The target was a CoA-binding domain-containing protein.

Target sequence: MILELTCKILKESKTVAVVGISNKMERDSGRIAELLKRRGYDVVGVHPTLKEVFGIPVYASLKDIPHKIDLVDVFLSSDKVPMIMDDVLAIKPKYLWFQFGVINDEAASLAEQNGIPTVQNRCVAIELNVC

Starting antibody Fv, numbered sequentially along each chain: VH: EVQLQESGPSLVKPSQTLSLTCSVTGDSQSAYRLSWIRKFPGNKLEYMGYIDILGSTYYHPSLKSRISITRDTSKNQHYLQLSSVTTEDTATYYCANKNGEYWGEGTLVTVSA VL: DIVLTQSPATLSVTPGDSVSLSCRASQSVDNDLHWYQQKSHESPRLLIKYASRSMSGIPSRFSGSGSGTDFTLSINSVETEDFGMYFCQQSESNTYTFGGGTKLEIK

All structures and outcomes described here were predicted by computation, and none was tested in the laboratory.

The first candidate, VH Q29I/N99G, ranked far lower than the starting design. VH Q29 in CDR-H1 had rested against target F100, while VH N99 in CDR-H3 had only grazed target E26. Isoleucine removed a polar amide, and glycine may have made its loop more flexible. The candidate could not be placed reliably on the target, however, so neither its new contacts nor the share of each replacement in the loss could be established.

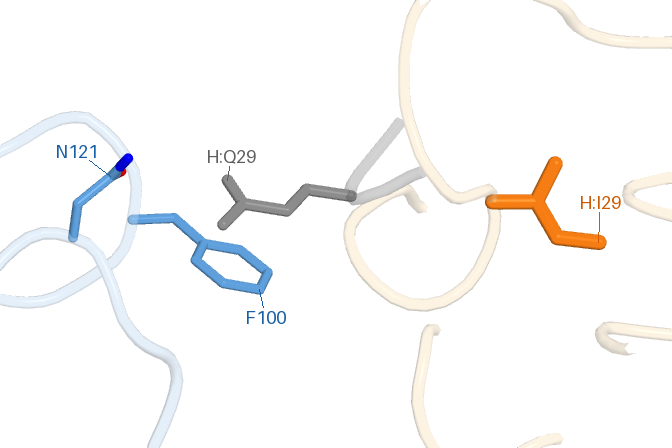
VH Q29I laid onto the earlier design's pose, with the old side chain in gray, the new one in orange and target F100 and N121 in blue. Throughout, dashed lines are the polar contacts of just the one model drawn; some don't hold up in repeat predictions, and the text doesn't count them.

VH D52W/VL R53Q was inferior to the starting design by the score. VH D52 in CDR-H2 had formed a salt bridge with target R31, and VL R53 in CDR-L2 had sat near the like-charged target R27. No dependable pose emerged. Exchanging a charge partner for a bulky indole plausibly cost more than any relief of repulsion could repay.

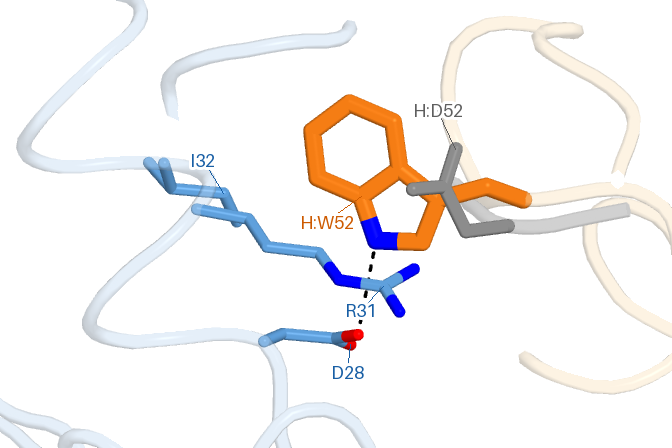
VH D52W with target D28, R31 and I32.

The pair VH Y32H/VL N31F ranked lower than the start. VH Y32 in CDR-H1 had packed against target I126, and VL N31 in CDR-L1 had hydrogen-bonded to target K24. Histidine offered less hydrophobic surface, and the phenylalanine side chain could not accept that hydrogen bond. Either could have mattered, but the modelled complex was too uncertain to tell.

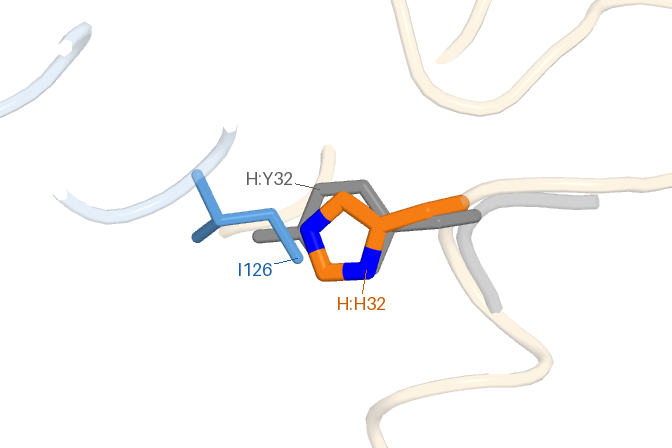
VH Y32H beside target I126.

A single replacement, VH L54E, ranked below the starting design. This CDR-H2 leucine had lain against R31 and L35 on a target helix. Although glutamate could in principle pair with the arginine, there was no trustworthy pose to support this. The result suggested that nonpolar packing suited this patch better than an added negative charge.

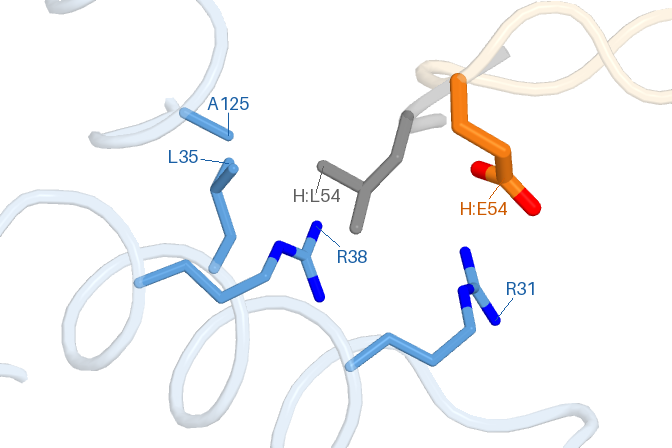
VH L54E with target R31, L35, R38 and A125.

VH K98R/VL Y96F ranked far higher and became the best design so far. In CDR-H3, VH K98 had packed against target E26 and hydrogen-bonded to the backbone of target M25 and E26. Arginine kept both contacts with target E26 and added a salt bridge to target D28. In CDR-L3, removing the hydroxyl of VL Y96 traded a hydrogen bond to the target E26 backbone for ring packing against target M25 and E26.

Elsewhere, VH Q29 gained a hydrogen bond to the target F100 backbone, and the packing of VL Y50 shifted from target E26 to K24. Packing was lost between VH L54 and target R31, and between VL D32 and target K24. The new salt bridge and the nonpolar contact with methionine were both plausible benefits, but their effects were not separated. Both replacements were carried forward.

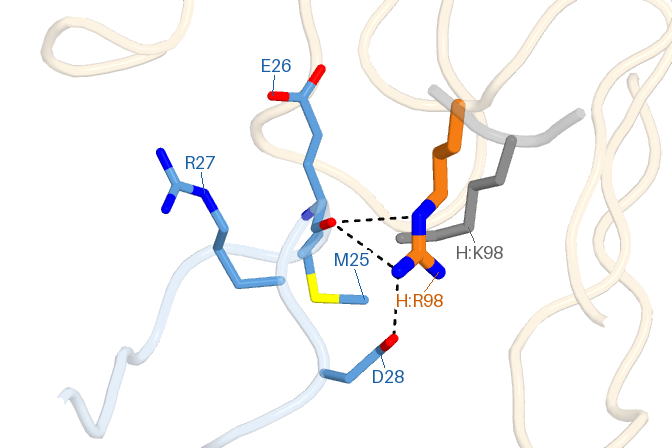
VH K98R with target M25, E26, R27 and D28.

VH S28A/Y50L ranked about level with the best design so far and was not kept. VH S28 in CDR-H1 had packed against target F100, which alanine only brushed. VH Y50 in CDR-H2 had made marginal contact with target M25, and leucine made no lasting contact. Target R31 lost its salt bridge with VH D52 and its hydrogen bond with VH Y58, while VH L54 regained packing against target R31 and VH Y58 against target M25. These gains and losses may have offset one another.

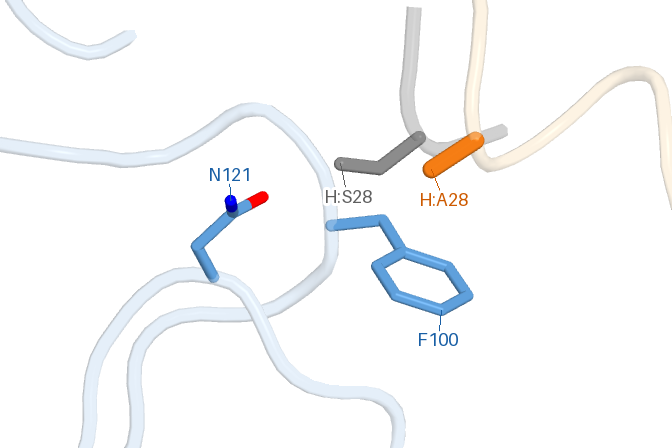
VH S28A with target F100 and N121.

With VH Y58V, the ranking was essentially unchanged, and the best design so far stayed in place. The CDR-H2 tyrosine had hydrogen-bonded to target R31, whereas the shorter valine had no persistent partner. VL D32 recovered its packing against target K24. The hydrogen bond therefore appeared dispensable, or at least readily compensated.

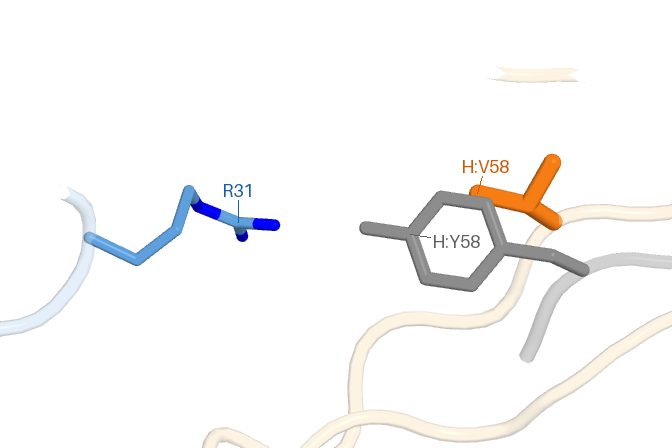
VH Y58V beside target R31.

VH R98E/VL F96H was far inferior by the score. The replaced residues had supplied a salt bridge to target D28, a backbone hydrogen bond to target E26 and packing against target M25 and E26. The new contacts could not be modelled with confidence. Glutamate would probably have been repelled by the two acidic target residues, and the more polar histidine may have been a poorer partner for methionine.

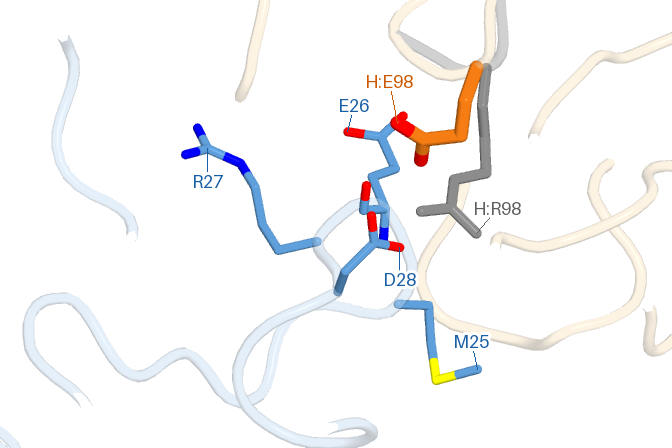
VH R98E laid onto the earlier design's pose, with target M25, E26, R27 and D28.

The candidate carrying VH Y32Q/R98N ranked far lower than the best design so far. VH Y32 had covered target F100 and I126, but glutamine retained only the latter. VH N98 scarcely reached target E26 and made neither the salt bridge nor the backbone hydrogen bond of arginine. VL S91 in CDR-L3 also stopped packing against target E26. Added packing by VH L54, VH Y58 and VL D32 apparently did not make up for thinner contacts on two separate patches.

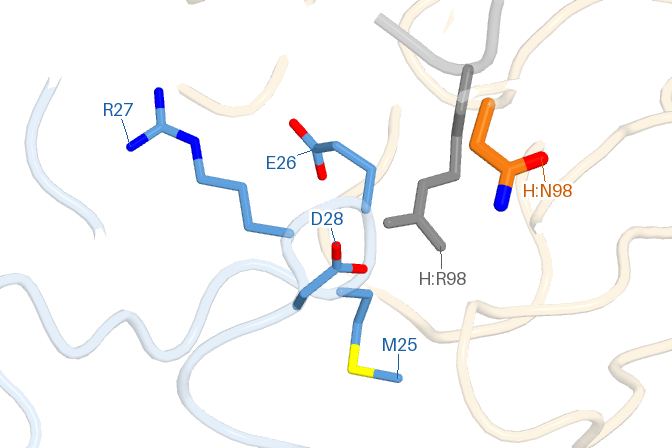
VH R98N with target M25, E26, R27 and D28.

VL H34F/Y50G ranked far below the best design so far. VL Y50 in CDR-L2 had leaned on target K24 and hydrogen-bonded to target E26, which VL H34 in CDR-L1 had touched lightly. Neither new residue held a steady contact. Target E26 also lost its salt bridge with framework residue VL K49 and came close to the like-charged VL D32, although VH L54 regained packing against target R31. A poorer environment for this target glutamate was a likely cause, but it could not be assigned to either replacement alone.

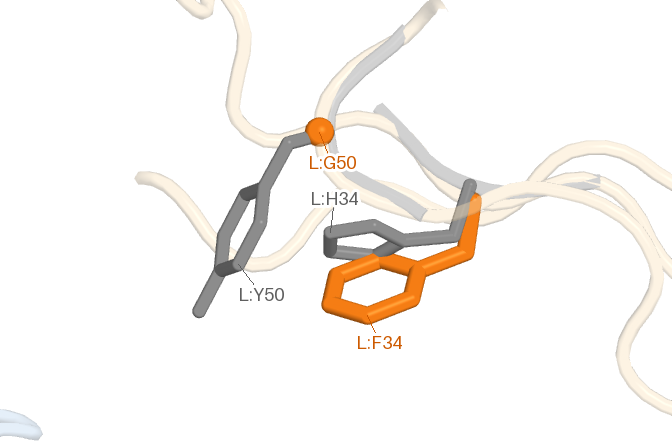
VL H34F/Y50G, with the old binder laid onto the new pose and no target residue close enough to be drawn.

On its own, VH Y32Q ranked lower than the best design so far. Tyrosine's packing against target F100 and I126 dwindled to a glancing contact with the isoleucine. VH L54 gained packing against target R31 and L35, as did VL D32 against target K24, yet the outcome suggested that the aromatic ring was worth more. The drop was smaller than for VH Y32Q/R98N, implying that asparagine had added a cost of its own in that pair.

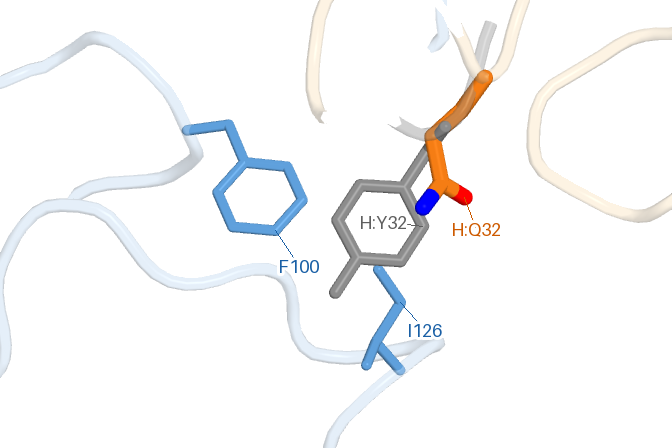
VH Y32Q with target F100 and I126.

VH R98T was superior by the score and was carried forward as the best design so far. Threonine only skimmed target E26, giving up arginine's backbone hydrogen bond there and its salt bridge to target D28. VH Q29 now hydrogen-bonded to target D28 instead of the target F100 backbone. VH R33 and VL Y50 gained packing against target E26, while VL S91 lost it. A compact, branched residue may have let its neighbours settle around the target loop. Asparagine had made similarly little contact, however, so the direct contacts did not explain why threonine fared better.

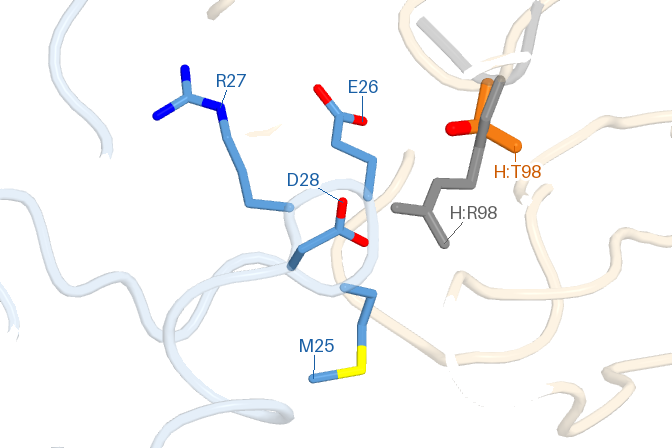
VH R98T with target M25, E26, R27 and D28.

Two CDR-H1 replacements, VH S28Y/R33D, ranked far lower than the best design so far. Despite its size, tyrosine failed to keep the serine's contact with target F100. VH R33 had packed against target E26 and formed a salt bridge with target D28, whereas aspartate placed a negative charge next to the latter. Turning attraction into repulsion probably contributed, although this replacement was not examined alone.

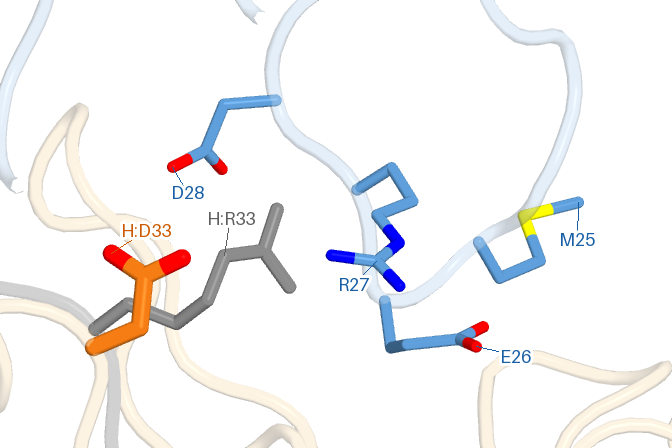
VH R33D with target M25, E26, R27 and D28.

By the score, VH Y32L/I53L was far inferior to the best design so far. VH Y32 had rested on target F100 and I126, and VH I53 in CDR-H2 had fitted against target D28, I32 and F100. No reliable pose was obtained. Because both new side chains were hydrophobic, the loss suggested that shape mattered at one or both positions.

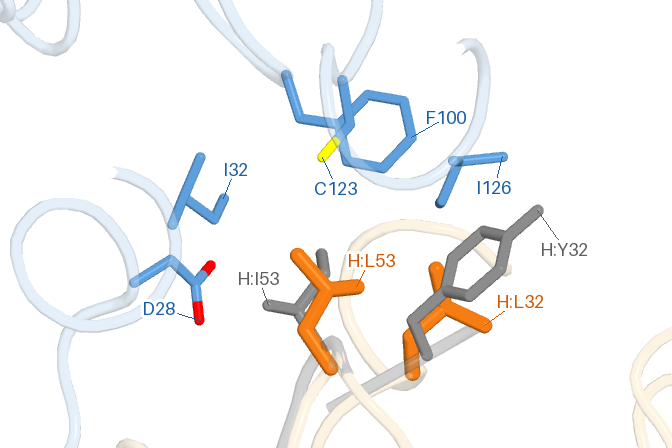
VH Y32L/I53L with target D28, I32, F100, C123 and I126.

The best design overall differed from the start by VH K98T/VL Y96F. It ranked far higher than the starting design, and its interface was predicted with moderate confidence.

Final sequence: VH: EVQLQESGPSLVKPSQTLSLTCSVTGDSQSAYRLSWIRKFPGNKLEYMGYIDILGSTYYHPSLKSRISITRDTSKNQHYLQLSSVTTEDTATYYCANTNGEYWGEGTLVTVSA VL: DIVLTQSPATLSVTPGDSVSLSCRASQSVDNDLHWYQQKSHESPRLLIKYASRSMSGIPSRFSGSGSGTDFTLSINSVETEDFGMYFCQQSESNTFTFGGGTKLEIK

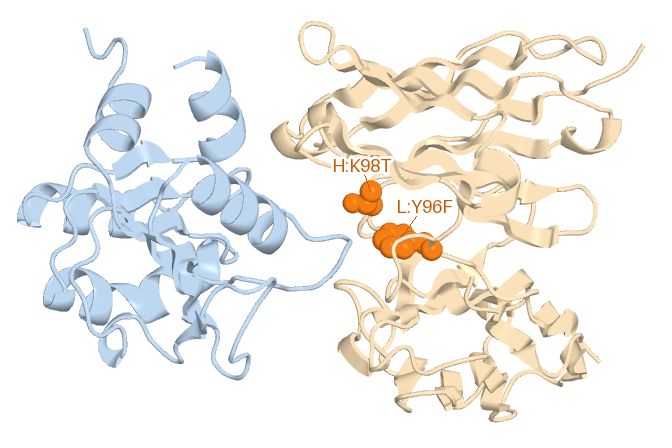
The whole final complex, with the target in pale blue, the binder in pale orange and the side chains of VH T98 and VL F96 as orange spheres.

Taken together, the predictions favored a binder that matched two kinds of target surface. The hydrophobic patch of target I32, F100 and I126 was best served by aromatic VH Y32 and branched VH I53, with small VH S28 alongside and nonpolar VH L54 against nearby target R31. The charged stretch from target K24 to D28 called for complementary partners: VL N31 and D32 for target K24, VL K49, Y50 and S91 for target E26, and VH Q29 and R33 for target D28. Phenylalanine at VL 96 supplied packing against target M25 and E26. At VH 98, threonine was preferred to arginine despite making less direct contact, while VH Y58 tolerated a smaller side chain.

The predictions disfavored an acid at VH 54 and glutamine at VH 32. On the less specific evidence of paired replacements, they also argued against acids at VH 33 or 98, asparagine at VH 98, a bulky ring at VH 52, loss of the VL Y50 side chain, and leucines in place of VH Y32 and I53.